Substitutions in a nanobody against a ChrR-like cupin

The target is a ChrR-like cupin domain-containing protein from Pseudomonadota: MDIHRAATREWAATDIAGVERCLFRNHEEGGRTSVVRLQAGSLFPRHRHEAGEDVLVIAGRVAIGGAELAPGDYLYTAPGEEHDVRALTDAVIFVSSPRPTPRLD

The starting binder is a nanobody (VHH): EVQLVESGGGLVQPGGSLTLSCAASGFTSSINAMAWYRQAPGKKRELVAGIWNDGFAFYMDSVKGRFTISRDNAKNSVYLQMNSLRAEDTAVYYCAAVTVLGGKRYKYWGQGTLVTVSS

Structure prediction before any mutation:
Amino acid sequence: MDIHRAATREWAATDIAGVERCLFRNHEEGGRTSVVRLQAGSLFPRHRHEAGEDVLVIAGRVAIGGAELAPGDYLYTAPGEEHDVRALTDAVIFVSSPRPTPRLD
Amino acid sequence: EVQLVESGGGLVQPGGSLTLSCAASGFTSSINAMAWYRQAPGKKRELVAGIWNDGFAFYMDSVKGRFTISRDNAKNSVYLQMNSLRAEDTAVYYCAAVTVLGGKRYKYWGQGTLVTVSS
């Protein structure tokens, strides 16, 4: 059992301006389960998914591949699919994939 | 030296239309996204609509279908066409811009333009 309390999350900067990550765990195949915090107007560039990826919106609004999502909305990205992520407001999303999601740009 | 200057506010009757303009000057890098916010008396400033430099636009539910945001990258300008105005649209409207320079995000605000919707 591995517990991560919301009140004590540690946010690490990513190489994308306005985007931070709180890592929960690494997967054996190189993927991650994490929570991502995005400032309004941030853009995570288009990236490819080698395995499926689960996304749940915790707070704010995002557009993923042009689909707008609100808190509580869930998105599954199938292997081989590509998308960008745009923060329409300040936003927080849960993200999990068993394999890495390399950027294409 | 960086400035965002809003214009086009005024008094309009319910059901009327206004076009707001925001001109950006003094920026040394491209503006990644521009947006309109509004603040009604006694309320928090709220996002209304935004647009990225590639033309991707979005709207909050309260204005979707009535407002249209557009952008002229050559002029560093953003526009808000407001149709079917209602009394609850009365607010000071602020332009905002987001840039990235040296891997760091910066957000800038204009001074605001007043829109009053009243009989």
């Amino acid at each position: 059992m591995d517990i991560h309390r919301a009140a004590t999350r540690e946010w690490a900067a990513t190489d994308i301006a306005g985007v931070e990550r709180c890592l929960f765990r690494n997967h054996e195949e190189g993927g991650r389960t994490s929570v991502v915090r995005l400032q309004a107007g941030s853009l995570f560039p288009r990236h490819r998914h080698e395995a499926g990826e689960d996304v749940l919106v915790i707070a704010g609004r995002v557009a993923i591949g042009g689909a707008e999502l609100a808190p509580g909305d869930y998105l599954y990205t199938a292997p081989g699919e590509e998308h960008d992520v745009r923060a329409l407001t300040d936003a927080v999303i849960f993200v999990s994939s068993p394999r890495p999601t390399p950027r294409l740009d | 030296e960086v400035q965002l200057v809003e214009s086009g506010g005024g008094l309009v009757q319910p059901g009327g239309s206004l076009t707001l303009s925001c001109a950006a000057s003094g920026f040394t890098s491209s503006i990644n996204a521009m947006a309109w916010y509004r603040q009604a008396p006694g309320k928090k400033r709220e996002l209304v609509a935004g647009i990225w430099n590639d033309g991707f636009a979005f709207y909050m539910d309260s204005v979707k279908g009535r407002f249209t945001i557009s952008r002229d990258n050559a002029k560093n300008s953003v526009y808000l066409q407001m149709n079917s105005l209602r009394a609850e649209d009365t607010a000071v409207y602020y332009c905002a811009a987001v840039t990235v320079l040296g891997g760091k995000r910066y957000k800038y605000w204009g001074q605001g333009t007043l829109v009053t919707v009243s009989s």

The site spans strand residues G41, A63, E68, R86 and A87 of the target and loop residues A17, Q39, A40, R61 and L88. The nanobody's CDR2 sets W52, F56 and F58 against the stretch from R86 to L88, with D54 pairing with R86. CDR3 meets target A17, Q39 and A40, while framework D61 and K64 form salt bridges to target R61 and E68, respectively. Numbering is sequential along each chain and follows no antibody scheme.

All structures and binding outcomes here are in silico predictions from a model of the interface, with nothing measured. Each design is compared with the reference, the best sequence so far.

1. F to V at position 58, in CDR2, gives a far poorer predicted binder. The phenylalanine rests against target L88, and with valine the model finds no reliable placement for the nanobody. The short, branched side chain probably cannot reach that leucine.

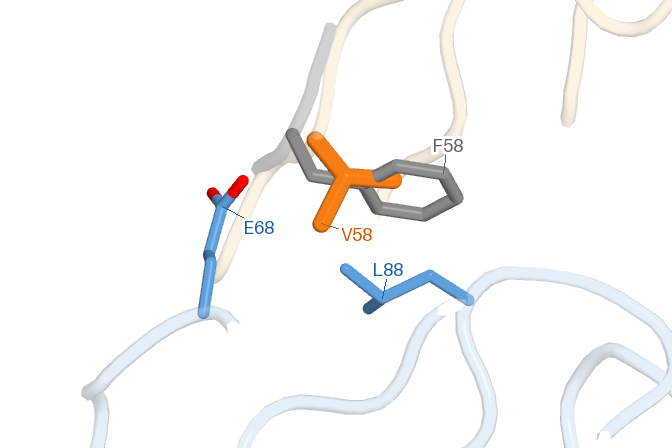
F to V at position 58, laid onto the earlier pose near target E68 and L88, with the old side chain gray, the new one orange and target residues blue. Throughout, dashed lines are the polar contacts of just the one model drawn; the text counts only contacts that most of the models share.

2. With F to I at position 56, also in CDR2, computed binding goes down sharply. The ring lies against target A63 and R86, whereas the variant has no dependable pose to inspect. Isoleucine is also hydrophobic, so the ring's flat shape may be what counts.

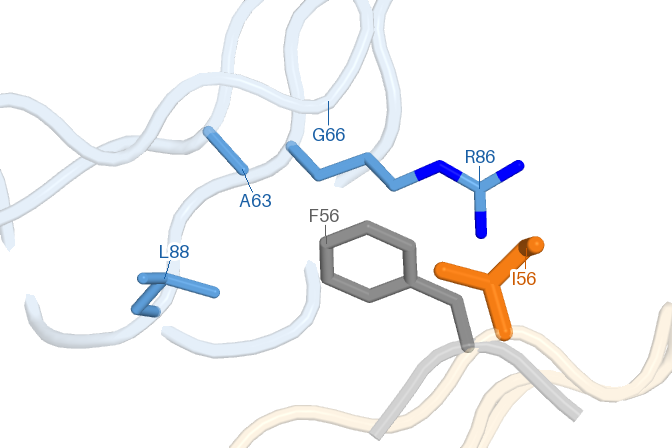
F to I at position 56, with target A63, G66, R86 and L88.

3. W to F at position 52, in CDR2, outperforms the reference in silico and replaces it. Tryptophan hydrogen-bonds to the target's G41 backbone and touches G41, R86, A87 and L88. Phenylalanine keeps only the packing against G41 and R86, but binder F56 now reaches target G66. The smaller ring may let CDR2 settle more comfortably.

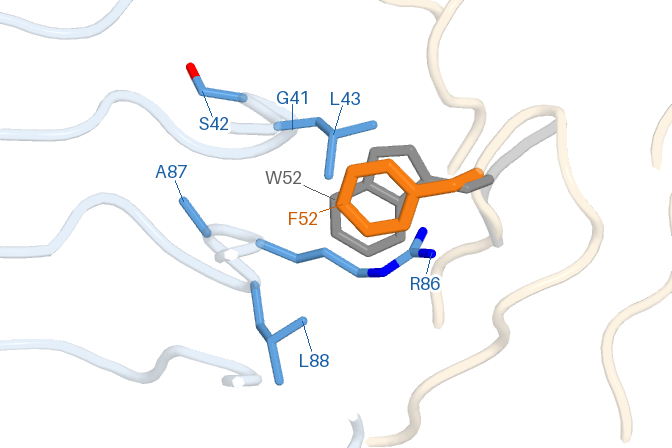
W to F at position 52, with target G41, S42, L43 and R86 to L88.

4. R to L at position 105, in CDR3, makes a better predicted binder and is carried forward. Arginine lies along target Q39 and hydrogen-bonds to the A40 backbone, while leucine nestles among A17, G18, Q39 and S42. Binder N32 gains a hydrogen bond to the target's G41 backbone and binder V98 moves against that glycine, although the K64 salt bridge is lost. Nonpolar cover seems to suit this patch of mostly small residues.

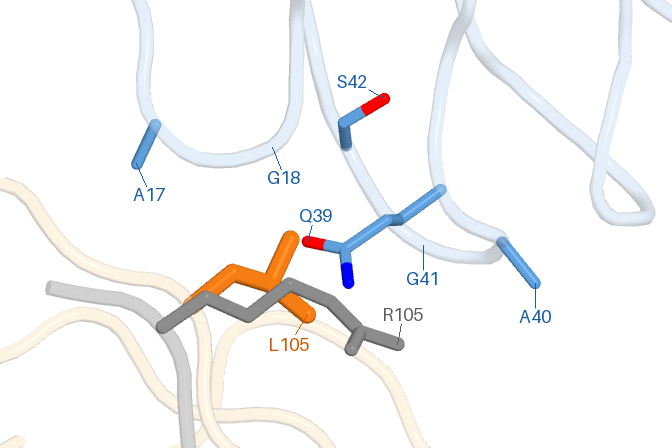
R to L at position 105, with target A17, G18 and Q39 to S42.

5. L to T at position 105 underperforms badly in silico. Threonine contacts only target Q39, hydrogen-bonding through both backbone and side chain, and gives up A17, G18 and S42. Binder V98 also leaves target G41, while K64 regains its salt bridge. The new polar contacts apparently cannot repay the lost packing.

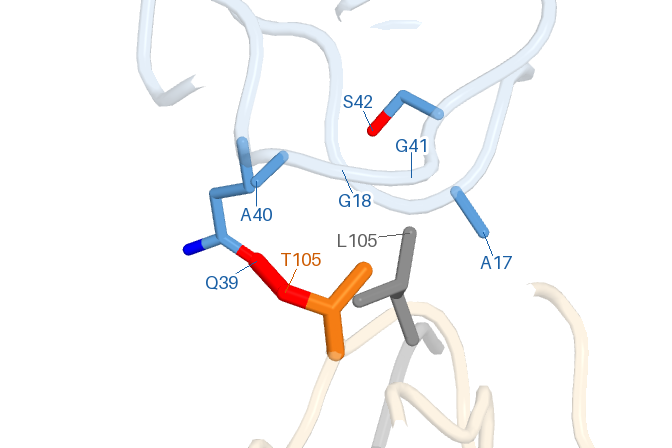
L to T at position 105, with target A17, G18 and Q39 to S42.

6. K to L at position 104, in CDR3, leaves computed binding about the same, so lysine stays. Either side chain only grazes target A17. The bridge from binder K64 to target E68 returns without evident benefit.

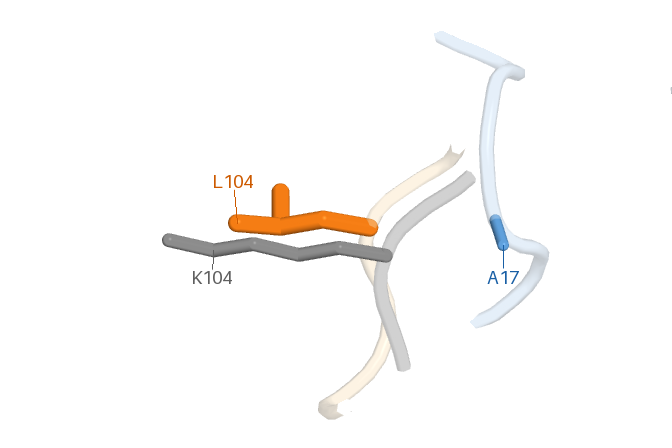
K to L at position 104, with target A17.

7. F to D at position 58 produces a much poorer predicted binder. Aspartate still touches target L88 and adds a salt bridge to R61, and binder K64 pairs with target E68 again. However, the new carboxylate also sits close to E68. Repulsion may contribute, but since neutral valine also fares badly, losing the large nonpolar ring is the likelier common cause.

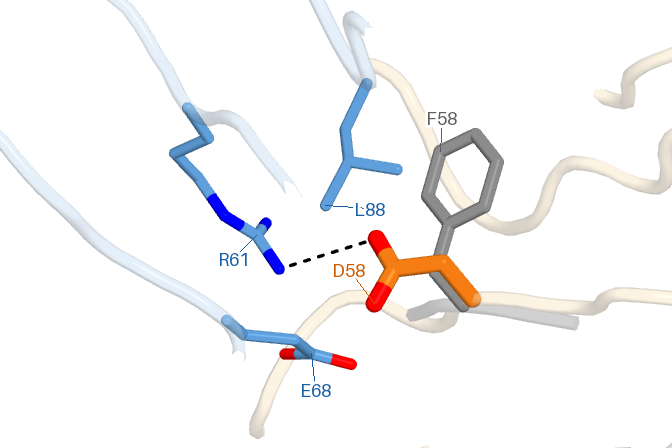
F to D at position 58, with target R61, E68 and L88.

8. Y to N at position 59, in CDR2, performs on a par with the reference in silico and is not kept. Despite lying next to binder F58, neither residue makes a lasting contact with the target.

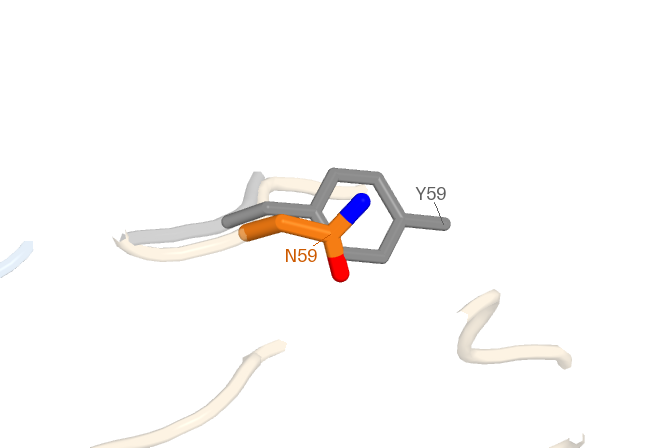
Y to N at position 59, with no target residue close enough to be drawn.

9. After L to Y at position 105, computed binding is essentially unchanged, and leucine is retained. Tyrosine still covers target A17, G18 and Q39, and trades S42 for A40, where it hydrogen-bonds to the backbone. Binder N32 loses its bond to target G41. Leucine and tyrosine both reach A17 and G18, unlike arginine and threonine, which suggests that covering this loop is what matters.

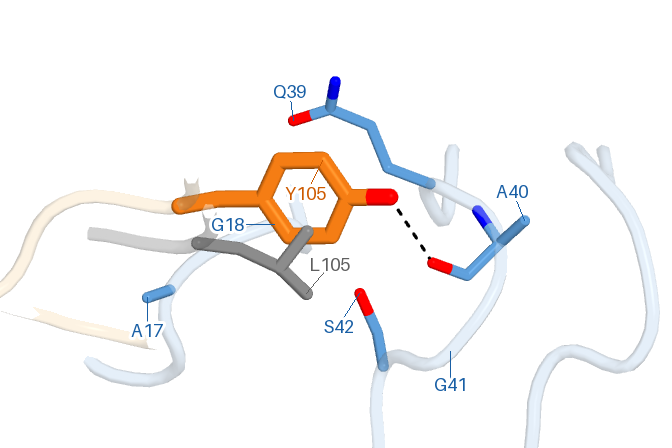
L to Y at position 105, with target A17, G18 and Q39 to S42.

10. G to R at position 103, in CDR3, gives a comparable predicted binder, and the reference stands. Glycine only brushes target A17, whereas arginine hydrogen-bonds to the T14 backbone and makes a main-chain hydrogen bond with G18. Binder K64 recovers its bridge, but V98 comes away from target G41, so the gains and losses may cancel.

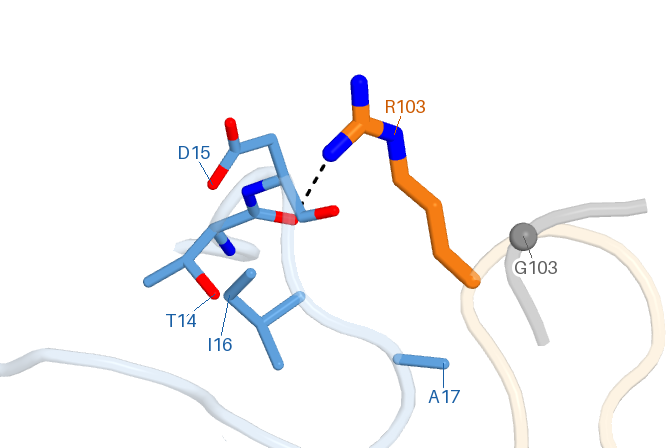
G to R at position 103, with target T14 to A17.

11. With N to Q at position 32, in CDR1, computed binding goes up, and this design becomes the reference. Both amides hydrogen-bond to the target's G41 backbone, and the bridge from binder K64 to target E68 re-forms. That bridge has also appeared in unchanged and poorer designs, so the contacts do not really explain the gain. The extra methylene may allow a less strained hydrogen bond.

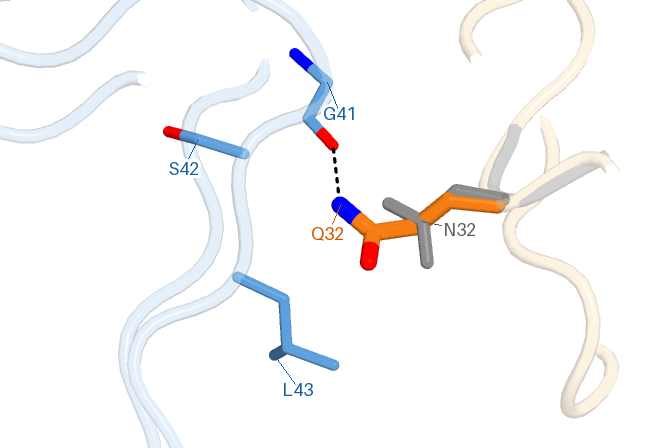
N to Q at position 32, with target G41, S42 and L43.

12. F to Q at position 52 underperforms by a wide margin in silico. Glutamine stays against target R86 and hydrogen-bonds to it, but lets go of G41. Binder F56 loses target G66 and binder V98 loses G41, although L105 picks up a contact with target Q39. The ring at 52 appears to support the packing around it.

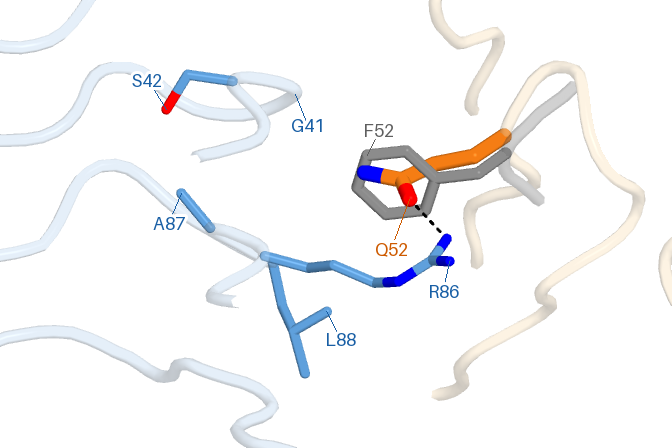
F to Q at position 52, with target G41, S42 and R86 to L88.

13. K to L at position 104, now in the reference that carries Q32, again makes no real difference to computed binding and is dropped. Both residues merely skim target A17, so the charge here seems unimportant.

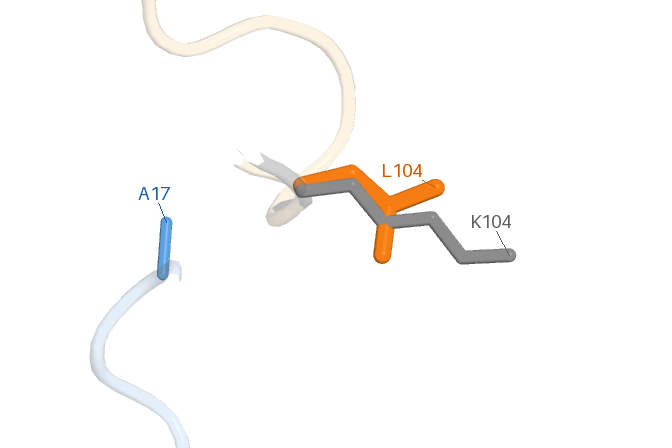
K to L at position 104, beside target A17.

14. T to V at position 99, in CDR3, roughly matches the reference in silico, and threonine remains. The substitution swaps a hydroxyl for a methyl at a position where neither residue consistently meets the target.

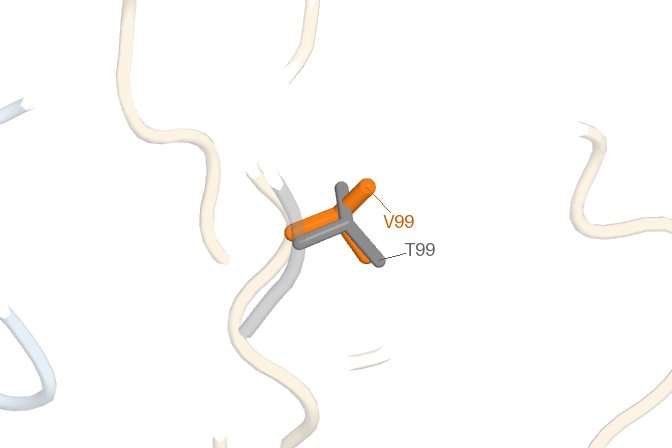
T to V at position 99, with no target residue near enough to be drawn.

15. F to E at position 56 yields a poorer predicted binder. Glutamate remains against target R86 and forms a salt bridge with it, but loses the ring's contacts with A63 and G66. The charge pair seems to compensate only in part.

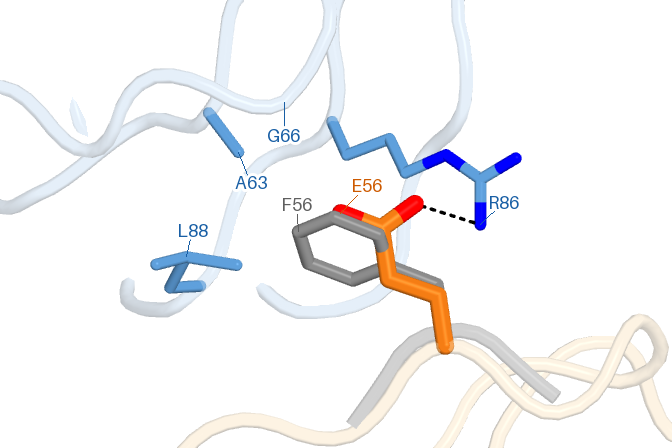
F to E at position 56, with target A63, G66, R86 and L88.

16. D to Y at position 54, in CDR2, sends computed binding steeply down. Aspartate forms a salt bridge with target R86, and the tyrosine variant cannot be placed with confidence. The lost charge, the added bulk or both could be responsible.

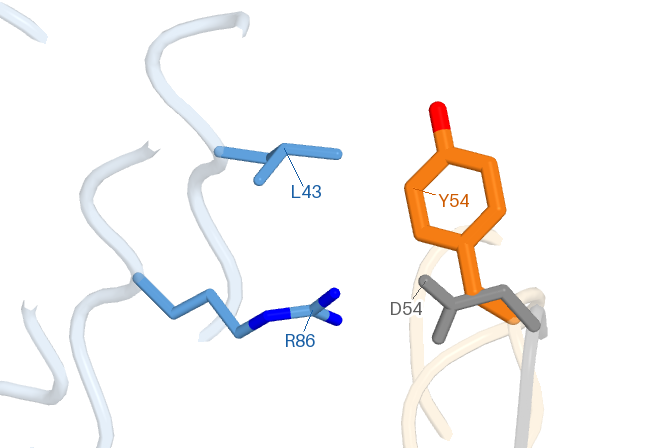
D to Y at position 54, laid onto the earlier pose, with target L43 and R86.

17. F to H at position 52 makes a far poorer predicted binder. Like glutamine, histidine lies against target R86 and hydrogen-bonds to it while losing G41. A ring alone is apparently insufficient, and the position seems to need the larger nonpolar face of phenylalanine or tryptophan.

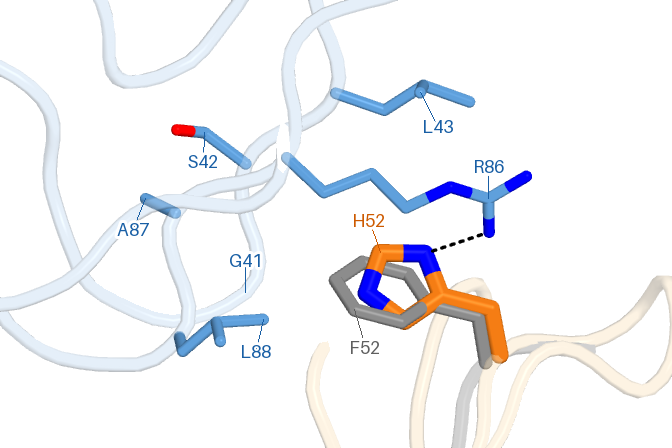
F to H at position 52, with target G41, S42, L43 and R86 to L88.

The best overall is design 11, a far better predicted binder than the start, with a confidently modelled interface. It combines W to F at position 52, R to L at position 105 and N to Q at position 32: EVQLVESGGGLVQPGGSLTLSCAASGFTSSIQAMAWYRQAPGKKRELVAGIFNDGFAFYMDSVKGRFTISRDNAKNSVYLQMNSLRAEDTAVYYCAAVTVLGGKLYKYWGQGTLVTVSS

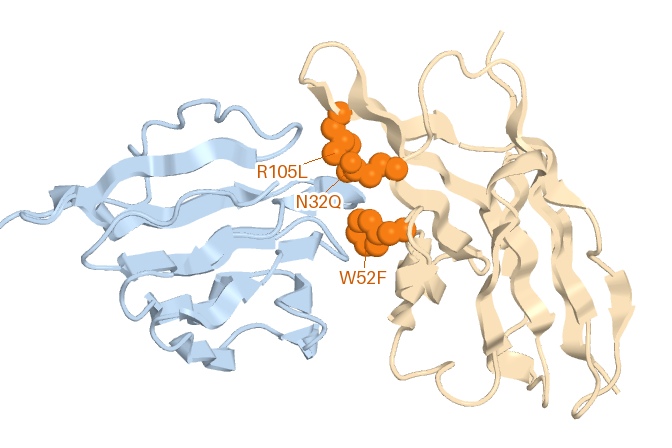
The whole final complex, with the target pale blue, the binder pale orange and the side chains that differ from the start as orange spheres.

The predictions favor an aromatic CDR2 gathered around target R86. Binder F52 spans target G41 and R86, F56 covers A63, G66 and R86, and F58 rests on L88, while D54 supplies a small acidic partner for the arginine. At position 52, phenylalanine is preferred to the bulkier tryptophan.

Outside CDR2, they favor leucine or tyrosine at binder position 105 to cover target A17 and G18, and glutamine over asparagine at 32 for the hydrogen bond to the G41 backbone. Binder V98, V100 and framework M60 add packing against target G41, A17 and R61, respectively, though none is tested by substitution. The substitutions tried at 59, 99, 103 and 104 change little, and the K64 salt bridge does not track computed binding.

The main thing to avoid is trading nonpolar coverage at 52, 56, 58 or 105 for smaller or more polar side chains that fail to span the same surface. At those positions, predicted binding falls even when such a replacement gains a hydrogen bond or salt bridge.